How can a small helical protein hold a surface where greasy side chains, exposed backbone and charges of both signs lie close together? Covering the nonpolar parts releases water, but any polar group buried along the way needs a new partner. That is the problem posed by this site on a bacterial BrnT family toxin, approached here with a minibinder of 87 residues.

Target sequence: MLDFEWDEQKAALNLAKHGVSLTDASAVFKDPFAFDTEDRSMDYGEIRRRIIGLGNGRFLTVIYTERGETIRLISARKATPAERREYEDARW

Starting binder sequence: METPEETLERKVEEAKRKAASLGSAGAADSAAVEAIVLELMQIFAEVFERLLREMPPGIGAKRIKEIRAEMKKKFKEYHREIMRLLQ

Predicted complex (target, then binder):
């Protein structure tokens, strides 16, 4: 069983801004075809990762970090068309 | 009890038999091809979810990424085989 965590205040802001709950976004980790890369946009002591995948019937992009064996969700939104293409191209 | 790996092999073999039947009958139009590829993806999604559900606690994102990479490799191999059978 996977362990997820997040800041509840930031989760509420994410839902208001992007229409995506972090609970629903966690479903992308169950996608065997998810495209998972390192996110190097800014680093204050933790490596952030970007995962693109299907979550409850939607293509989502989720920013997360690893906290030991726990997955910390930072933000989630709908995948862009370019991100969806990255996902589809990696399958083949 | 059938393991996730045994379930994958059994279900993929069933999909291969469908592909071979369509190919030999000359019935592998684009809709039939799309349907078999979708079935293969659904098999992999089912098996992956079961693998994750059955994992011991304390297994984190690193192990998930390793399993996903293995599944993607197997998917590419089986997809190639199915496309060959549909010809």
């Amino acid at each position: 069983m996977l362990d997820f965590e997040w800041d509840e205040q930031k989760a509420a802001l994410n839902l208001a801004k992007h229409g995506v709950s972090l609970t629903d976004a966690s479903a992308v980790f169950k996608d065997p075809f998810a495209f998972d890369t390192e996110d190097r946009s800014m680093d204050y002591g933790e490596i952030r990762r970007r995962i693109i995948g299907l979550g409850n019937g939607r293509f989502l992009t989720v920013i997360y970090t690893e906290r030991g064996e726990t997955i910390r969700l930072i933000s989630a939104r709908k995948a862009t068309p370019a991100e969806r293409r990255e996902y589809e191209d990696a399958r083949w | 009890m059938e393991t996730p790996e045994e379930t994958l092999e059994r279900k993929v073999e069933e999909a291969k038999r469908k592909a071979a039947s369509l190919g030999s009958a000359g019935a592998a139009d684009s809709a039939a091809v799309e349907a078999i590829v979708l079935e293969l993806m659904q098999i992999f999604a089912e098996v992956f979810e079961r693998l994750l559900r059955e994992m011991p606690p304390g297994i984190g994102a690193k192990r998930i990424k390793e399993i996903r990479a293995e599944m993607k490799k197997k998917f590419k191999e089986y997809h190639r085989e199915i496309m060959r059978l549909l010809q």

All the structures and binding effects described here come from computation, and none from measurement. The binder meets the target with its second helix, its third helix and the loop between them. Each mutant is compared with the baseline, the best design so far, which at first is the starting binder. All changes are made in the binder.

Q: What happens when Lys65, in helix 3, changes to Gln?

A: The change is predicted to be harmless, with no gain, so the baseline stays. Lys65 lies against the target's Asp36 and Arg49, forming a salt bridge with target Glu66 while sitting near the like charge of Arg49. Neutral Gln gives up the bridge but hydrogen-bonds to the target's Arg49 and Tyr64. The gains and losses plausibly cancel.

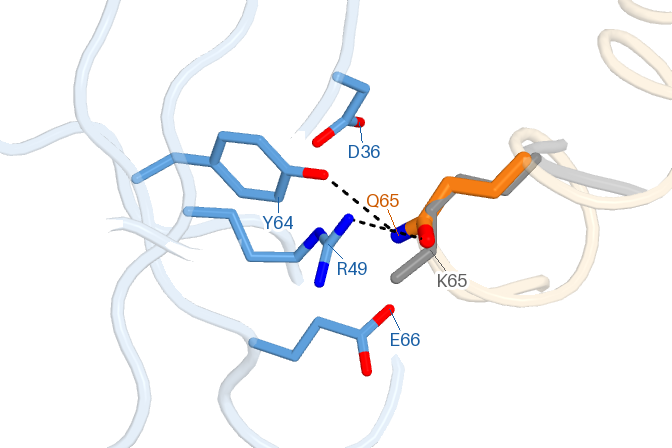
Lys65 to Gln, with the old side chain in gray, the new one in orange, and target Asp36, Arg49, Tyr64 and Glu66 in blue. Dashes in these pictures mark polar contacts in a single prediction; the text goes by what most predictions agree on, which may be fewer bonds.

Q: How does Phe75 to Val, further along helix 3, fare?

A: Predicted affinity is lower, and Phe stays. Its ring rests against the target's Phe33, Arg91 and Trp92. Val still touches the aromatic residues but no longer reaches Arg91, which suggests that a small branched side chain covers too little of this patch.

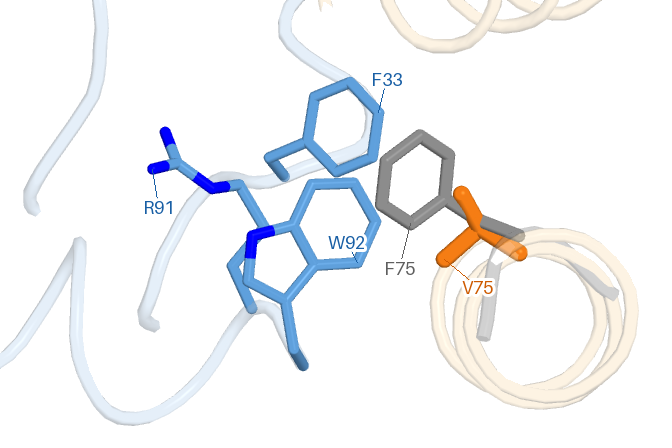
Phe75 to Val, beside target Phe33, Arg91 and Trp92.

Q: What about Lys65 to Ile together with Lys72 to Val, both in helix 3?

A: The pair is predicted to be harmful and is dropped. Ile65 stays against the target's Asp36 and Arg49 but loses the salt bridge to Glu66, with no hydrogen bond to replace it. Lys72 touches target Phe33 and hydrogen-bonds to the backbone of target Ala34, whereas Val only grazes that region. Either loss of a polar bond could be responsible.

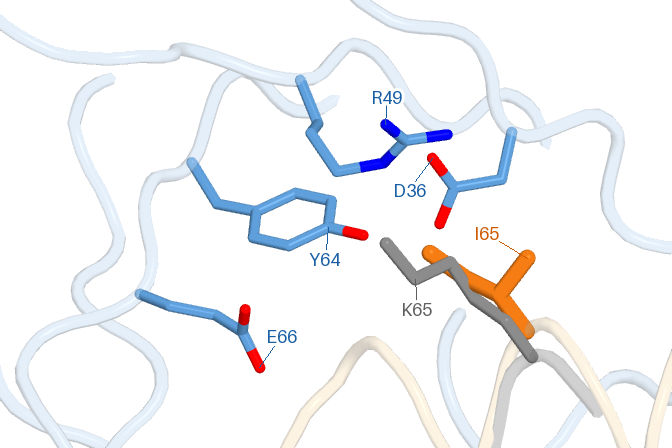
Lys65 to Ile, among target Asp36, Arg49, Tyr64 and Glu66.

Q: What follows from Leu52 to Phe in helix 2, with Lys76 to Leu in helix 3?

A: Predicted affinity is much lower, so neither change is kept. Leu52 touches target Lys30, and Phe extends to the target's Leu2, Phe4 and Phe29 as well. Leu76 keeps the contact with target Trp92 but loses Arg91. Meanwhile, the binder's Lys72 leaves target Phe33 and Ala34 for the backbone of Ala90. The added bulk may shift the binder's seating, though the two changes cannot be judged separately.

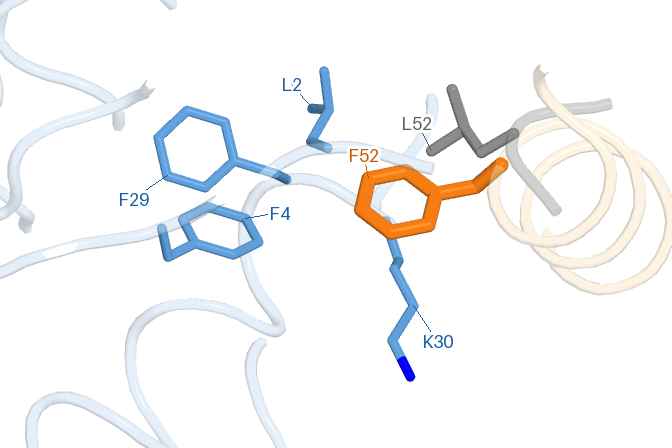
Leu52 to Phe, near target Leu2, Phe4, Phe29 and Lys30.

Q: And Glu49 to Leu in helix 2, combined with Phe75 to Leu?

A: This mutant is predicted to be very harmful and is set aside. The binder's Glu49 has no steady partner in the baseline, while Leu there touches target Lys30. Leu75, like Val before it, keeps the target's Phe33 and Trp92 but misses Arg91. A backbone hydrogen bond from binder Met55 to target Met1 also disappears. The result fits a preference for Phe at 75, but removing the charge at 49 may contribute.

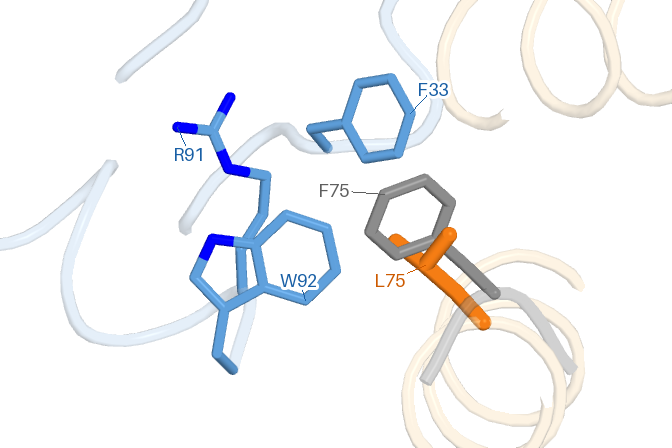
Phe75 to Leu, beside target Phe33, Arg91 and Trp92.

Q: How does the binder respond to Ala61 to Phe plus Lys76 to Asn, at opposite ends of helix 3?

A: Its predicted affinity falls, and the baseline stands. Ala61 sits against the target's Glu66 and Ile71, and Phe adds Leu2, Phe29 and Tyr64. Asn76 retains target Trp92 but not Arg91. The binder's loop loses its hydrogen bonds from Met55 to target Met1 and from Gly60 to target Glu69, although the backbone of Phe61 picks up Glu69. The ring may be nudging the loop aside, but this mutant alone cannot show that.

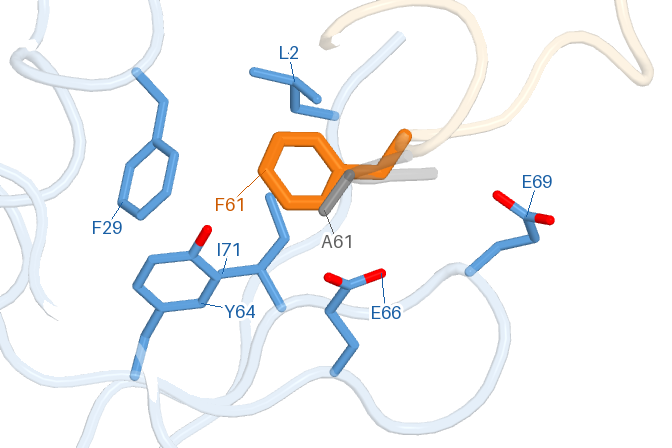
Ala61 to Phe, with target Leu2, Phe29, Tyr64, Glu66, Glu69 and Ile71.

Q: What is the effect of Leu52 to Asp along with Lys72 to Met?

A: Together they are predicted to be harmful, and both are discarded. Asp52 adds a salt bridge to the existing contact with target Lys30. Met72 touches the target's Phe33 and Arg91 but cannot donate the hydrogen bond that Lys gives to the Ala34 backbone. The bond from binder Met55 to target Met1 goes too. An exposed salt bridge competes with water and may be too weak to offset these losses.

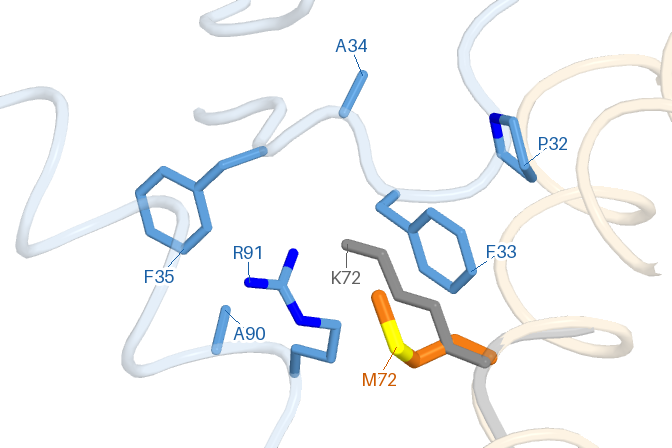
Lys72 to Met, near target Pro32, Phe33, Ala34, Ala90 and Arg91.

Q: What happens when Lys65 changes to Arg?

A: Predicted affinity is higher, and this mutant becomes the baseline. Arg keeps the salt bridge to target Glu66 and adds a hydrogen bond to target Tyr64, although it remains near the positive Arg49. Gln reaches the tyrosine and Lys makes the bridge, but the broad guanidinium group does both, which likely explains the gain. Nearby, binder Ile59 now touches target Leu2 and binder Ala61 touches Tyr64, while Gly60 loses its bond to target Glu69.

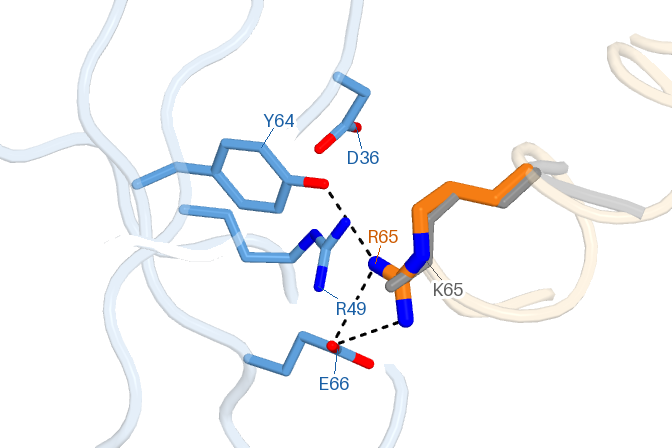
Lys65 to Arg, among target Asp36, Arg49, Tyr64 and Glu66.

Q: With Arg65 in place, what do Pro57 to Gly and Gly58 to Val do in the loop?

A: The pair is predicted to be helpful, and both changes join the baseline. Previously, Pro57 only brushes target Met1, and Gly58 makes a backbone hydrogen bond to it. Now the binder's Gly57 and Ile59 both bond to the Met1 backbone, and Val58 leans against target Glu69. Gly is flexible and has the backbone NH that Pro lacks, so the loop may align better with the start of the target chain. The credit belongs to the pair.

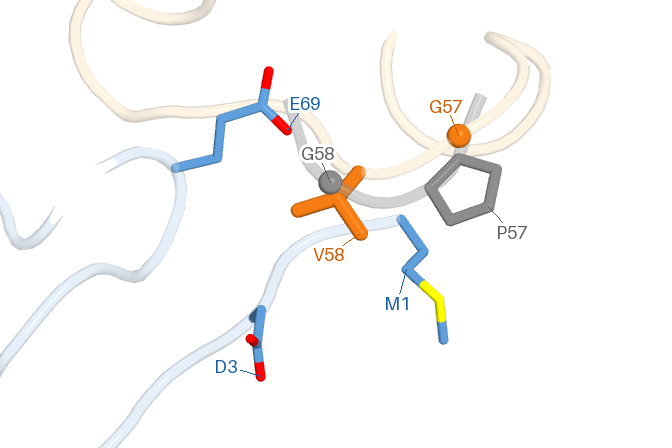
Pro57 to Gly and Gly58 to Val, near target Met1, Asp3 and Glu69.

Q: How does Phe48 to Met, in helix 2, compare?

A: Predicted affinity is about the same, and Phe is retained. The ring spans the target's Lys30, Asp31 and Pro32, whereas Met touches only Pro32. Nonpolar cover for that proline may be what matters most here.

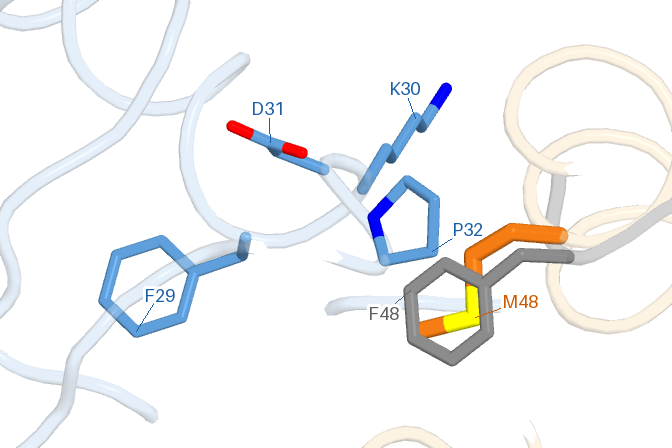
Phe48 to Met, beside target Phe29, Lys30, Asp31 and Pro32.

Q: What comes of Ala45 to Glu in helix 2, with Arg68 to Glu in helix 3?

A: Predicted affinity drops sharply, and the baseline stays. The mutant cannot be placed reliably on the target, so its contacts are unknown. In the baseline, both residues touch target Pro32. Arg68 also lies against target Ala34, hydrogen-bonds to the backbone of the target's Phe29 and Asp31, and forms a salt bridge with its Asp36. Two new carboxylates probably suit this partly nonpolar, partly acidic stretch poorly.

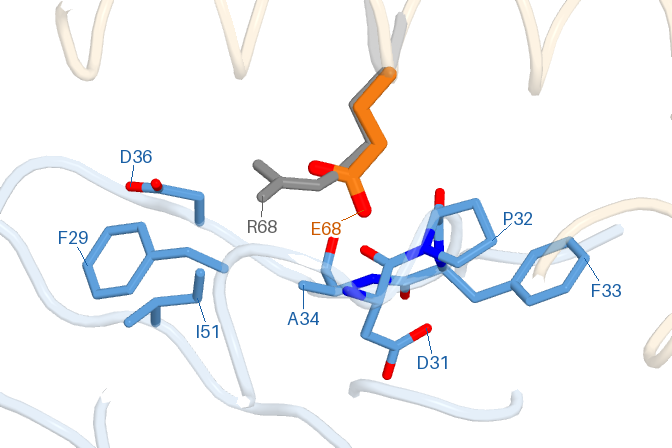
Arg68 to Glu, with the mutant laid onto the earlier design's pose near target Phe29, Asp31, Pro32, Ala34 and Asp36.

Q: What about Pro56 to Lys, in the loop?

A: It is predicted to be harmless, but brings no benefit and is not adopted. Neither side chain makes lasting contact with the target, which probably explains the tolerance.

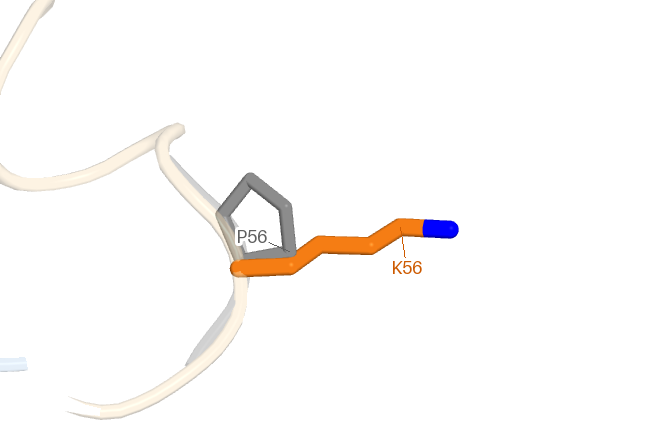
Pro56 to Lys, with no target residue close enough to be drawn.

Q: What does Arg68 to Glu do by itself?

A: Alone, it is predicted to be harmful, so Arg remains. Glu still touches target Pro32, but the bonds to the target's Phe29 and Asp31 backbone and the salt bridge to Asp36 are gone. A carboxylate cannot donate hydrogen bonds to carbonyl oxygens, and it would repel an aspartate. The larger drop in the double mutant suggests that Glu45 carries a cost of its own.

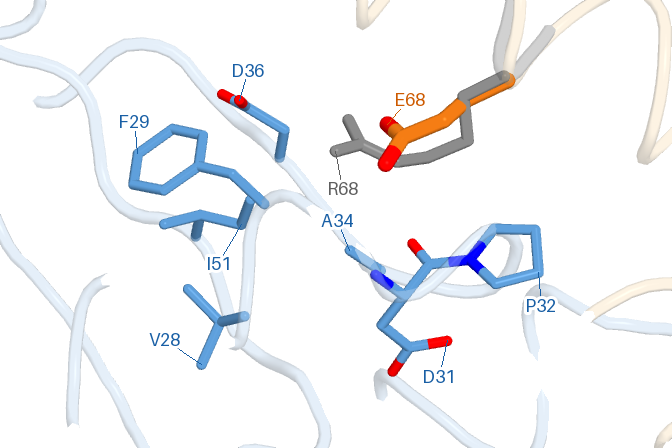
Arg68 to Glu, near target Phe29, Asp31, Pro32, Ala34 and Asp36.

Q: How does Met55 to Glu, in the loop, turn out?

A: Predicted affinity hardly moves, and Met is kept. In this baseline, residue 55 only skims target Met1, whether it is Met or Glu. The loop's hydrogen bonds now come from positions 57 and 59, so this side chain seems to have little to do.

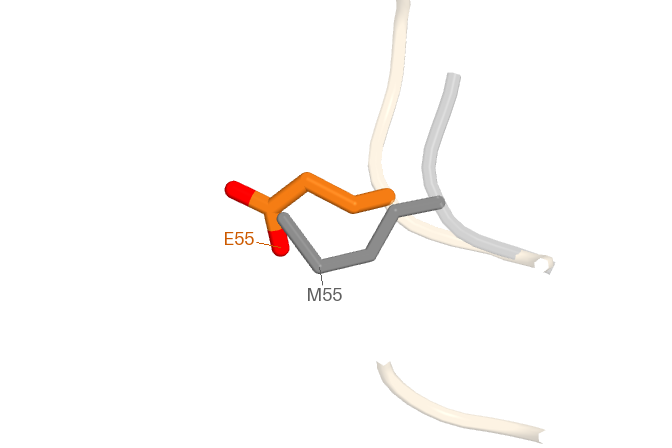
Met55 to Glu, with no target residue near enough to appear.

Q: What does Lys76 to Asn do alone?

A: The change is predicted to be harmless, and the baseline keeps Lys. Both residues touch target Trp92. Binder Met41 gains contact with that tryptophan, while binder Phe75 loses target Arg91. The result points toward Phe61 as the trouble in the earlier pairing, although the baseline has changed since then.

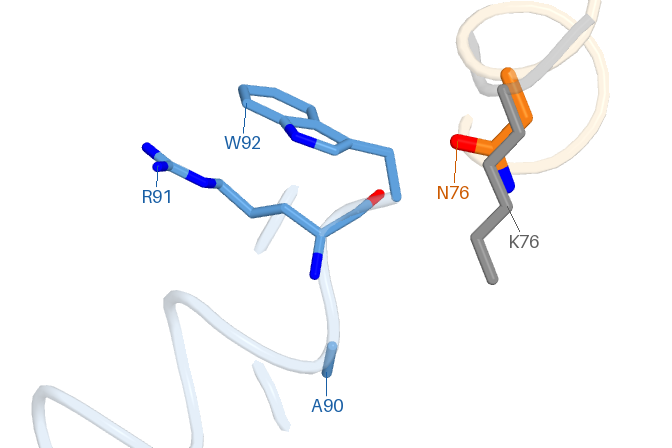
Lys76 to Asn, beside target Ala90, Arg91 and Trp92.

Q: And Ala61 to Leu?

A: Predicted affinity is lower, so Ala stays. Leu keeps the contacts with the target's Tyr64, Glu66 and Ile71 and adds Phe29. However, binder Arg65 shifts, trading close packing with target Asp36 for a salt bridge to it, and the distant binder Val37 loses target Trp92. As with Phe at this position, the extra bulk may disturb how the helices sit.

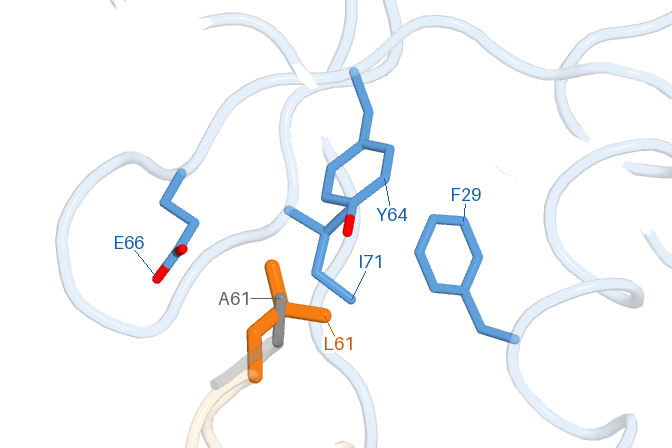
Ala61 to Leu, among target Phe29, Tyr64, Glu66 and Ile71.

Q: What happens when Val58, in the loop, changes to Leu?

A: Predicted affinity is essentially unchanged, and Val remains. Leu keeps the contact with target Glu69 and also reaches target Met1. The longer side chain seems to fit, but its extra contact brings no evident gain.

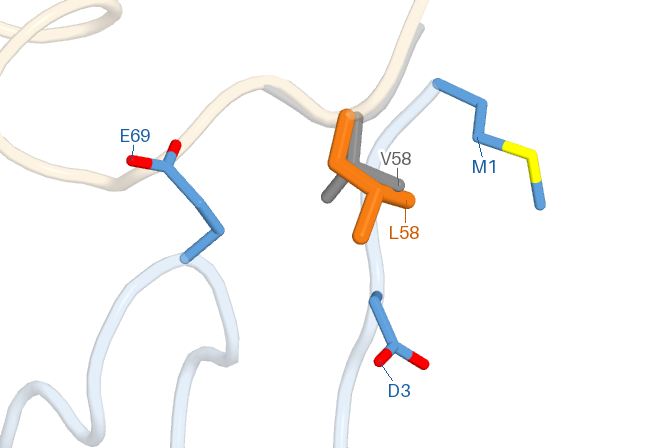
Val58 to Leu, near target Met1, Asp3 and Glu69.

Q: What is the result of Gly60 to His in the loop, with Arg65 back to Lys?

A: This combination is predicted to be harmful and is not kept. Gly60 hardly meets target Glu69, whereas His rests against it and hydrogen-bonds to the backbone of target Gly68. Lys65 holds the salt bridge to target Glu66 but loses the bond to Tyr64 and the packing with Asp36 and Arg49. Undoing the earlier gain from Arg is a likely cause, and the separate effect of His is unknown.

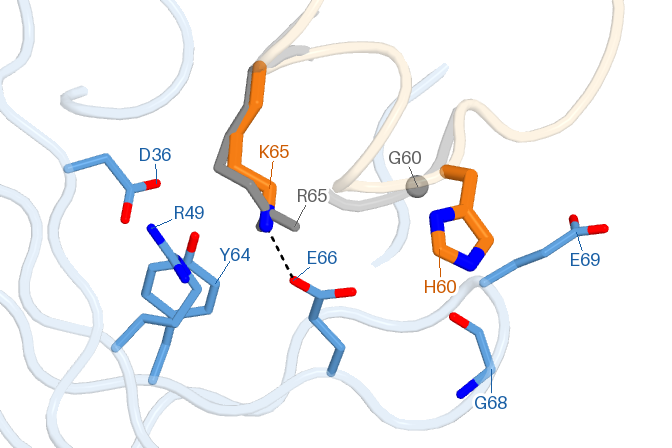
Gly60 to His and Arg65 to Lys, with target Asp36, Arg49, Tyr64, Glu66, Gly68 and Glu69.

Q: How does Glu49 to Asp, in helix 2, fare?

A: It is predicted to be harmless, without improving on the baseline. The binder's Glu49 now lies against target Lys30, and the shorter Asp forms a salt bridge with it. The charge is preserved, and exchanging one surface contact for another probably matters little.

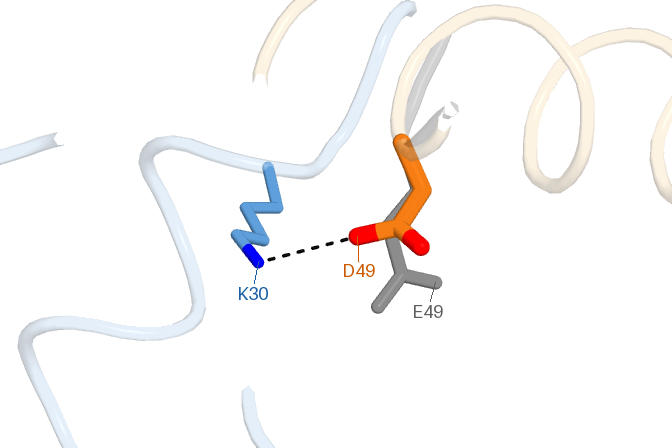
Glu49 to Asp, beside target Lys30.

The best design overall carries Pro57 to Gly, Gly58 to Val and Lys65 to Arg. Its predicted affinity is much higher than that of the starting binder, and its interface is modelled with confidence.

Final binder sequence: METPEETLERKVEEAKRKAASLGSAGAADSAAVEAIVLELMQIFAEVFERLLREMPGVIGAKRIREIRAEMKKKFKEYHREIMRLLQ

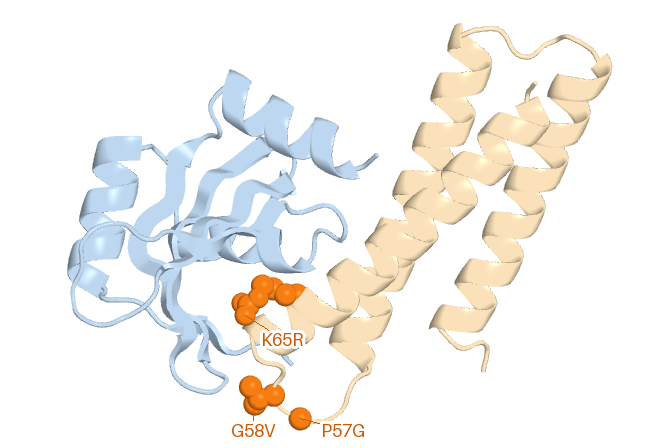
The whole final complex, with the target in pale blue, the binder in pale orange and the side chains that differ from the start as orange spheres.

For this target, the predictions favor long, positively charged hydrogen-bond donors along binder helix 3. Arg65 serves the target's Tyr64 and Glu66, and Arg68 serves its Asp36 and the backbone of Phe29 and Asp31. Lys72, which bonds to the target's Ala34 backbone, also seems worth keeping, although it is only ever changed alongside another residue.

They also favor nonpolar side chains of the appropriate size. Phe75 covers the target's Phe33, Arg91 and Trp92, with binder Val37, Met41, Phe44 and His79 around the same patch. Binder Ala45 and either Phe or Met at 48 cover target Pro32, and position 61 does best as a small Ala. In the loop, Gly57 with Val or Leu at 58 lets the backbone pair with target Met1. Binder positions 49, 55, 56 and 76 tolerate the single changes tried.

The predictions argue against acid at 68 and probably at 45, bulk at 61, and smaller aliphatic residues at 75. They also give reason for caution about nonpolar replacements at 65 and 72, or replacing Leu52. A larger side chain that touches more of this target does not necessarily raise predicted affinity, especially when existing hydrogen bonds are lost along the way.